An arginine on one helix of the target, a helix-turn-helix domain protein from Planctomycetia, sits at the heart of this site. The starting nanobody surrounds it, with leucines against its side chain and a tyrosine and a serine supplying hydrogen bonds.

Target: MQNQARSNVLLVNAREAATMLAVSPRKLWAMTFEETPSLPYVRCGRLVRYSPNDLRRWIDVQRKGGDNDE

Starting nanobody: QVQLQESGGGLVQAGGSLRLSCAASGSTFGLILMGWYRQAPGKQRELLASIFSAGPFVYADSVKDRFTISRDNAKNTVYLQINSLKPEDTAVYYCNSVHRISSSTIKDYWGQGTQVTVSS

Folding the sequences together gives this model.
Amino acid sequence: MQNQARSNVLLVNAREAATMLAVSPRKLWAMTFEETPSLPYVRCGRLVRYSPNDLRRWIDVQRKGGDNDE
Amino acid sequence: QVQLQESGGGLVQAGGSLRLSCAASGSTFGLILMGWYRQAPGKQRELLASIFSAGPFVYADSVKDRFTISRDNAKNTVYLQINSLKPEDTAVYYCNSVHRISSSTIKDYWGQGTQVTVSS
């Protein structure tokens, strides 16, 4: 029985972040730079990275303003 | 539509352990993450741990050294191993899944909750 937990990475790249959020890479870029509230990111030189912890917190903010089904 | 079925709660002595399970049935379309929360009487619901559909996991600082989240993708089941239990861990534990429904819409699904009671 393979119960292999992934290591708790500090940052992921944009492609990984898009997959984690179930959006296209193009949509992820729009969420980061074109939309409000902006998706939080970390700049590493010319590179854009994402913290899974920050993505989780961002999702929680969206939940409070989202669908209010019982 | 997604339905979540929790199991594994119960009464346990302090210092003990439980393994909570959450089986998801229905569509996994748009799944972003699954996670575990708890709510003690008179307190706000508290995030404990999350696991993203694509791998990484996040823990609340208060539990990161005692709780472990894991997943069995073949069964669409997420587990929470809760060790070294204390009376203050007494609460209803809820499973949650978060899905992207559209480019701007996220929808939560919640289980009914499973009671964990830790006796001193």

All structures and outcomes here are computed, and only experiments could confirm them. Each mutant is built on the working design, the best so far, and compared with it.

## Mutant 1

G30A/F52L changes the binder's Gly30, which grazes target Ala22, and Phe52, which rests against target Met20, Pro52, Leu55 and Arg56. The mutant scores below the starting design. No reliable pose emerges; leucine may underfill the ring's space, though either substitution could be responsible.

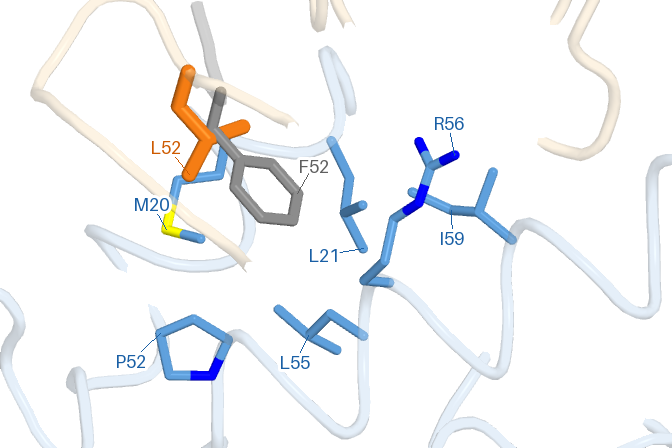
F52L laid onto the earlier pose, with the old side chain gray, the new one orange, and target residues including Met20 and Arg56 blue. These views use one predicted model apiece and draw its polar contacts as dashes; only those that persist from model to model count as bonds in the text.

## Mutant 2

T28I/T105R/K107R alters CDR1 and CDR3 residues with no steady hold on the target. It brings a predicted gain and becomes the working design. The pose shifts, and only Arg105 among the new residues reaches the target, brushing Asp69 and Glu70. Attraction to that acidic tail may help.

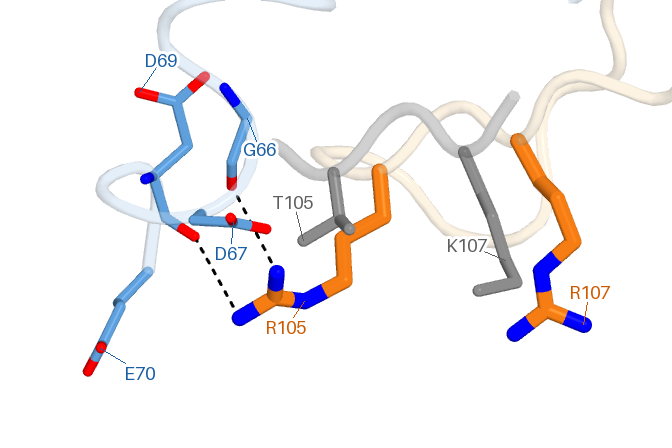
T105R/K107R with target Asp67, Asp69 and Glu70.

## Mutant 3

In CDR2, S50T/G55R replaces a serine hydrogen-bonded to target Arg56 and a glycine without a steady partner. The predicted loss is large, and the pose is uncertain. Threonine's extra methyl might crowd Arg56, or the loop may need glycine's flexibility.

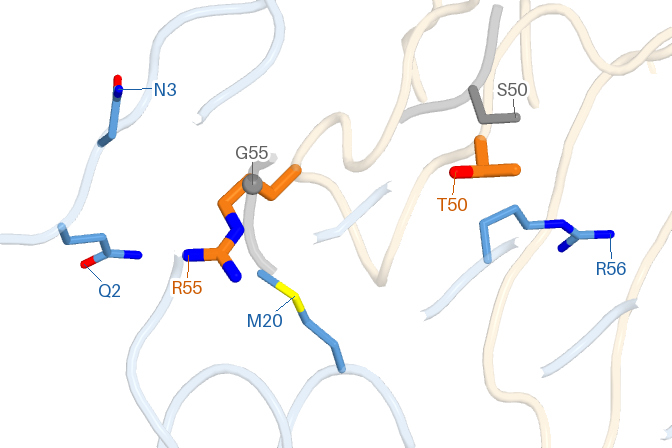
S50T/G55R with target Met20 and Arg56.

## Mutant 4

P56N/D108T removes a proline lying against target Val9, Met20 and Pro52, and an aspartate salt-bridged to target Arg63. It outperforms the working design in silico and is kept. Binder Asn56 retains only Met20, while Thr108 leans on Arg63 and hydrogen-bonds to target Asp67. A neutral hydroxyl may suit the acidic tail better than another negative charge.

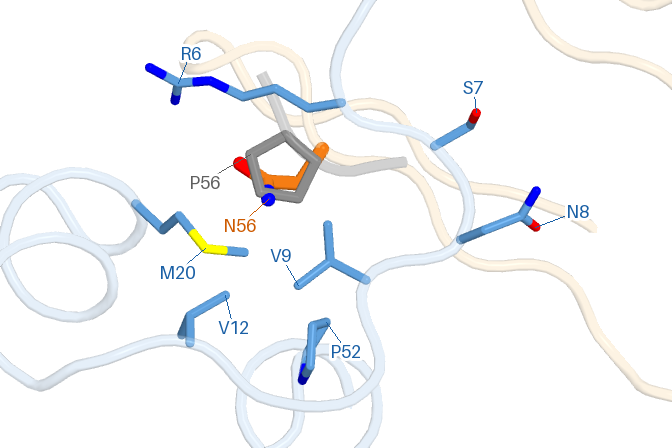
P56N with target Val9, Met20 and Pro52.

## Mutant 5

R100W/S104T changes CDR3, where Arg100 hydrogen-bonds to the backbone of target Leu21 and lies along Ala22 and Val23; Ser104 has no steady contact. This mutant is expected to be a weaker binder. Tryptophan preserves arginine's contacts and threonine grazes target Lys27, so the contacts leave the loss unexplained.

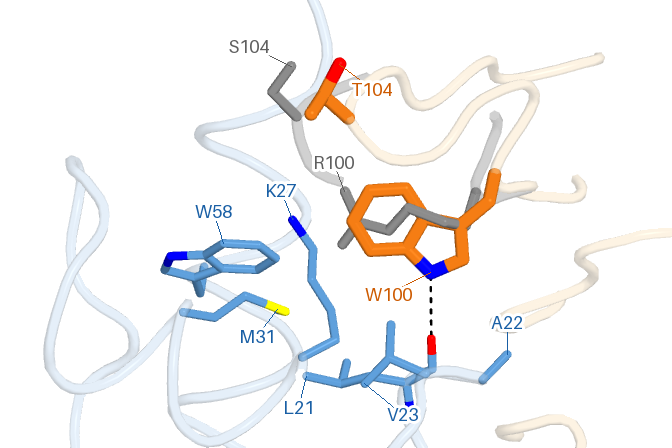
R100W/S104T with target Leu21, Val23 and Lys27, the old binder laid onto the new pose.

## Mutant 6

A54K/S104L enlarges the binder's Ala54, which touches target Met20, and its unengaged Ser104. It scores far below the working design. The lysine meets target Thr19 instead, and the leucine skims Lys27. A long, charged side chain may fit poorly beside hydrophobic Met20.

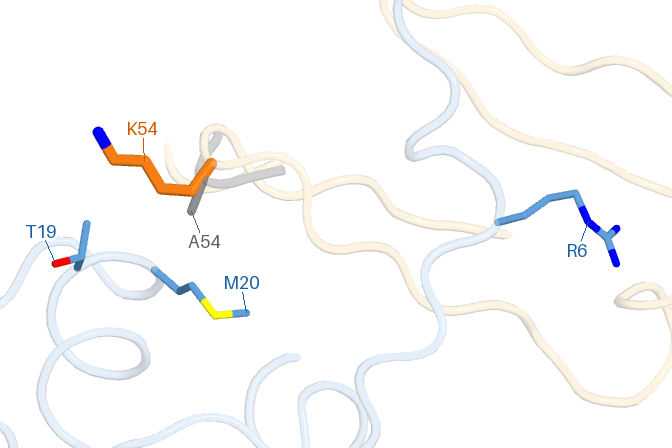
A54K with target Arg6, Thr19 and Met20.

## Mutant 7

V98L/S103D replaces a CDR3 valine touching target Ile59 and a serine just reaching target Val23 and Lys27. The result is a predicted gain, and both are carried forward. Binder Leu98 now meets target Arg63, while Asp103 sits against Lys27 and makes a backbone hydrogen bond with target Gln62. Longer reach and complementary charge could both contribute.

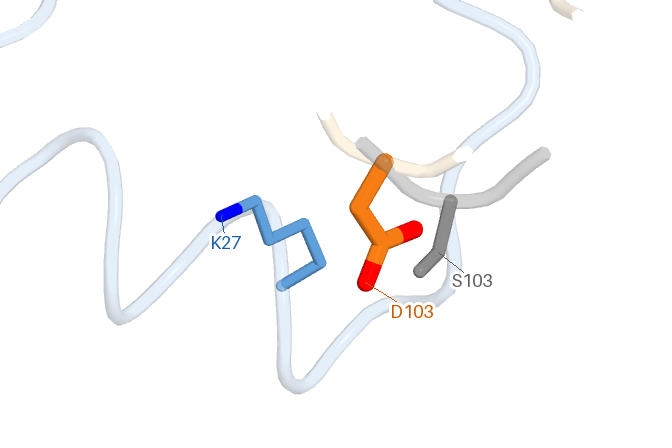
S103D with target Lys27.

## Mutant 8

I32M/I106L changes binder Ile32, loosely touching target Met20 through Ala22 and Ile59, and binder Ile106, which rests on target Arg63 and makes a backbone hydrogen bond with Asn68. It underperforms in silico. Both new residues add contacts, but binder Leu33 leaves target Arg56 and binder Arg100 loses a bond to Ala22, perhaps outweighing them.

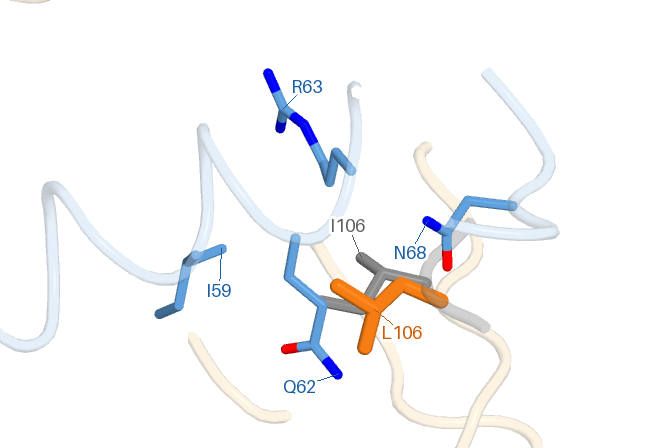
I106L with target Gln62, Arg63 and Asn68.

## Mutant 9

I106L/T108D pairs that same leucine with a reversal at binder Thr108, by now hydrogen-bonded to target Asp69. A large predicted loss follows. Aspartate restores the salt bridge to target Arg63, but leucine trades Arg63 and Asn68 for Gln62. Releasing the tail may cost more than the bridge returns.

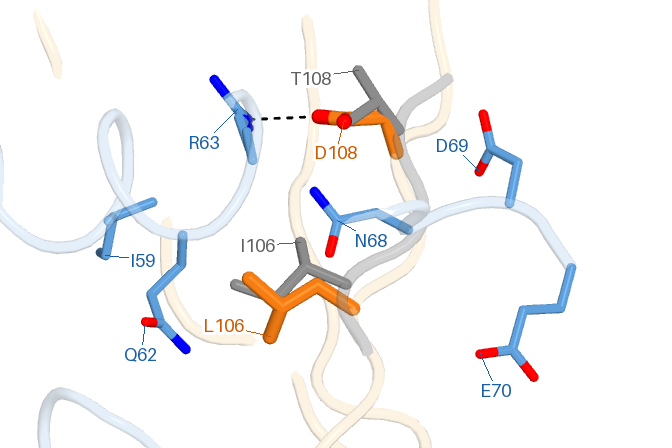
I106L/T108D with target Gln62, Arg63 and Asp69.

## Mutant 10

N56P/S104D replaces an asparagine touching target Met20 and a serine now grazing target Asn68. It scores about level, and the working design stays. Proline regains target Pro52, and aspartate forms a salt bridge with target Lys27, possibly offset by repulsion from nearby Glu35.

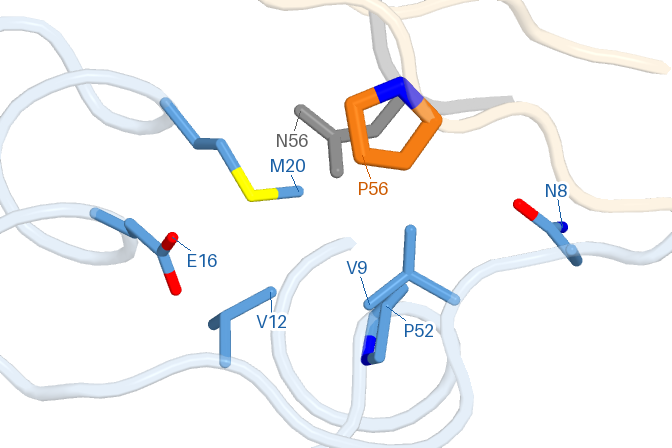
N56P with target Met20 and Pro52.

## Mutant 11

V58I/D103S/R105P alters a valine seated on target Pro52, Asn53 and Arg56, the aspartate against Lys27, and an arginine brushing Asn68. The mutant is expected to be a much weaker binder. It cannot be placed reliably, so crowding, lost charge attraction and a stiffened CDR3 are only guesses.

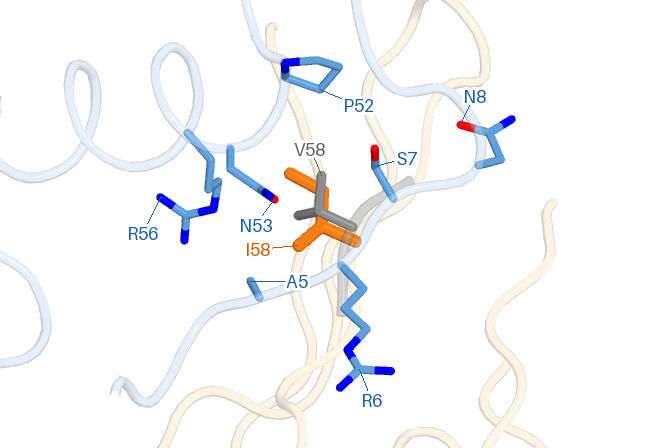
V58I with target Pro52, Asn53 and Arg56.

## Mutant 12

N56T/R100S/R107F changes the asparagine on target Met20, the arginine holding target Leu21 through Val23 and Gln62, and an arginine skimming the tail. It underperforms badly in silico, with no convincing pose. Serine is probably too short to replace binder Arg100, though the other substitutions may matter.

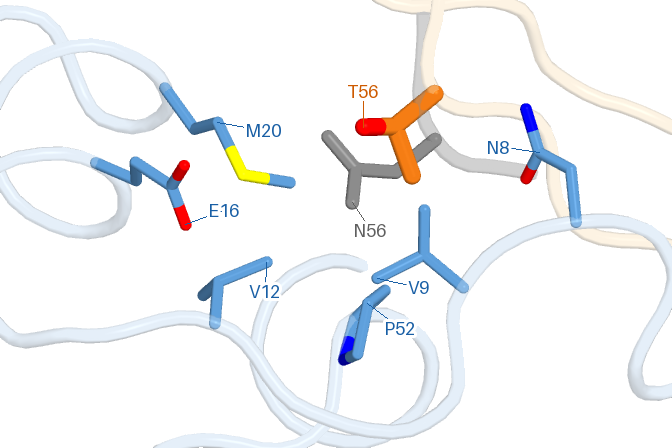
N56T with target Met20 and Pro52.

## Mutant 13

S104Y/I106F puts rings where CDR3 touches target Asn68 and Arg63. The predicted loss is large. Tyrosine finds a patch including target Met31, Glu35 and Trp58, while phenylalanine moves to Ile59 and Gln62. These additions apparently cannot replace the isoleucine's contacts, or binder Leu47's lost packing against target Arg56.

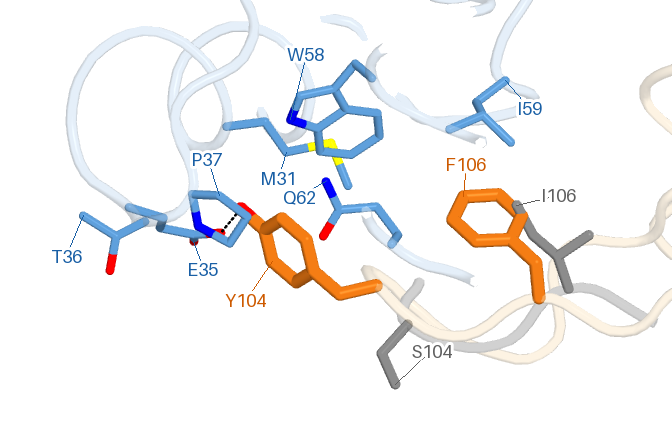
S104Y/I106F with target Glu35, Trp58 and Ile59.

## Mutant 14

S50G/F57W/V58T changes the serine and valine that meet target Arg56, plus a phenylalanine against target Arg6. It scores far below the working design and yields no dependable pose. Removing serine's hydroxyl and making the valine site polar may disrupt the cradle around Arg56.

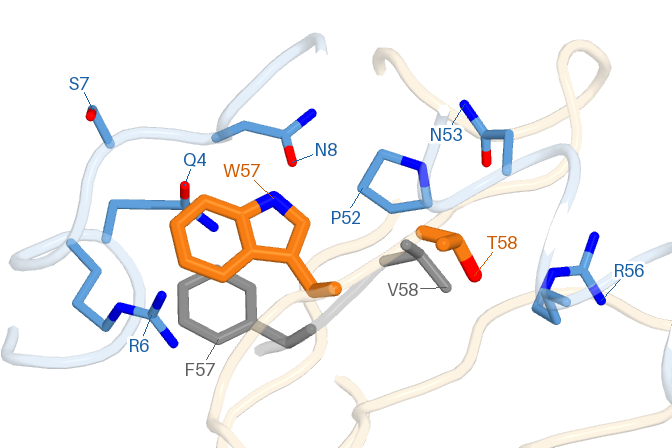
F57W/V58T with target Arg6, Pro52 and Arg56.

## Mutant 15

L33Y/A54S replaces a CDR1 leucine against target Arg56 and an alanine lightly touching target Thr19 and Met20. The outcome is a predicted loss. Tyrosine hydrogen-bonds to target Arg56 and Asp60 and reaches Ile59, while serine stays peripheral. Binder Phe52 loses Ile59, suggesting that the rings compete for room.

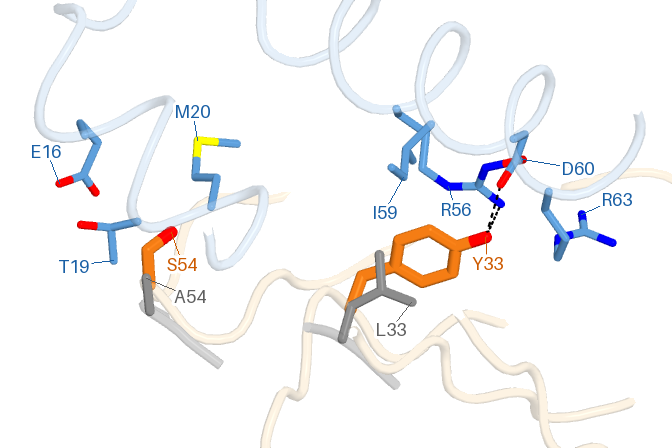
L33Y/A54S with target Met20, Arg56, Ile59 and Asp60.

## Mutant 16

R100V/I106Q shortens the arginine along target Leu21 through Val23 and swaps the isoleucine on target Arg63 for a polar residue. Much weaker binding is expected. No trustworthy pose results, but lost hydrogen bonding and poorer hydrophobic packing are plausible causes.

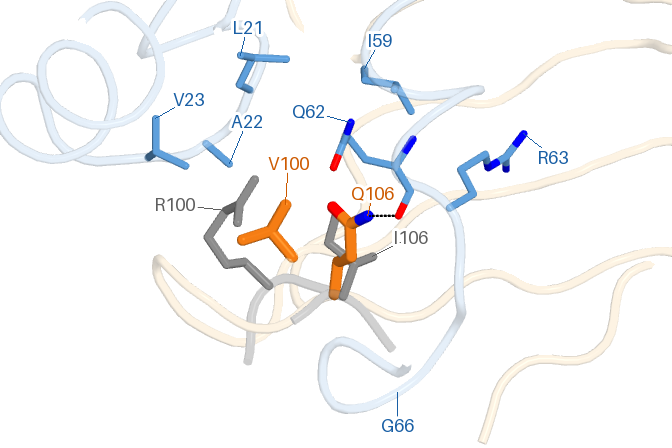
R100V/I106Q with target Leu21, Ala22 and Arg63.

## Mutant 17

V58P/I106A replaces the valine on target Pro52, Asn53 and Arg56 and the isoleucine on target Arg63. It underperforms by a wide margin in silico. The pose shifts: proline has no steady partner, alanine only skims the tail, and binder Tyr37 and Leu47 lose their hold on Arg56. The branched side chains may help seat the nanobody.

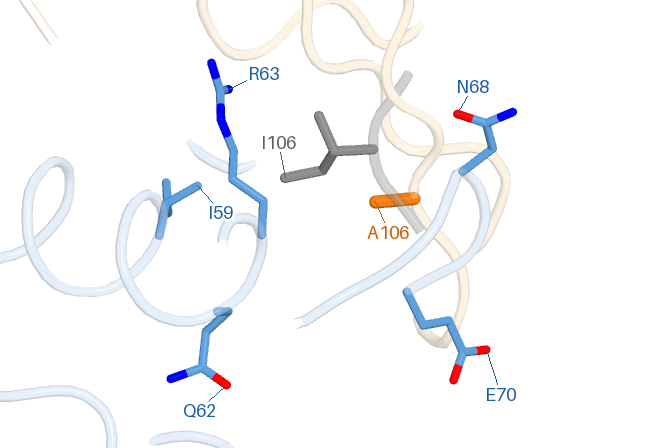
I106A with target Arg63, Asn68 and Glu70.

## What the predictions favor

The best design is mutant 7, carrying T28I/P56N/V98L/S103D/T105R/K107R/D108T. It scores far above the start, with moderate confidence in its predicted interface.

Final nanobody: QVQLQESGGGLVQAGGSLRLSCAASGSIFGLILMGWYRQAPGKQRELLASIFSAGNFVYADSVKDRFTISRDNAKNTVYLQINSLKPEDTAVYYCNSLHRISDSRIRTYWGQGTQVTVSS

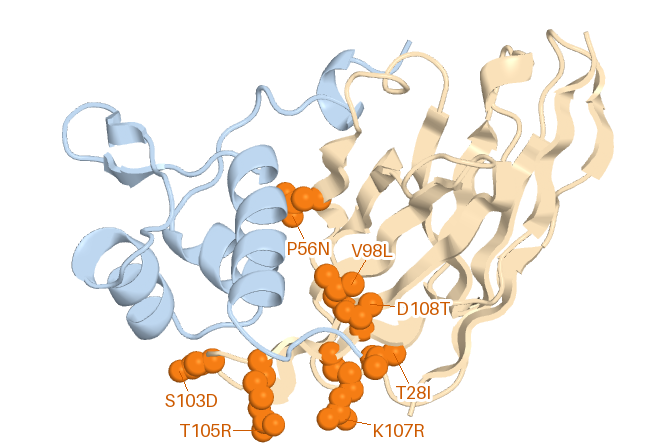
The final complex, target pale blue and binder pale orange, with substituted side chains as orange spheres.

Substitutions always came in groups, so individual preferences are inferences. The predictions favor keeping the cradle around target Arg56: hydroxyls from binder Tyr37 and Ser50, and aliphatic packing from Leu33, Leu47 and Val58. Near target Met20, they favor the binder's aromatic Phe52 and small Ala54, while position 56 appears to accept asparagine or proline.

In CDR3, they favor a long hydrogen-bond donor, Arg100, along target Leu21 through Val23, and an acidic Asp103 beside target Lys27. The binder's hydrophobic Leu98 and Ile106 cover target Arg63, and its neutral, polar Thr108 meets the acidic tail.

They argue against replacing binder Ser50, Val58, Arg100 or Ile106, since every mutant that does so scores lower, and against adding bulk or salt bridges at the expense of these established contacts.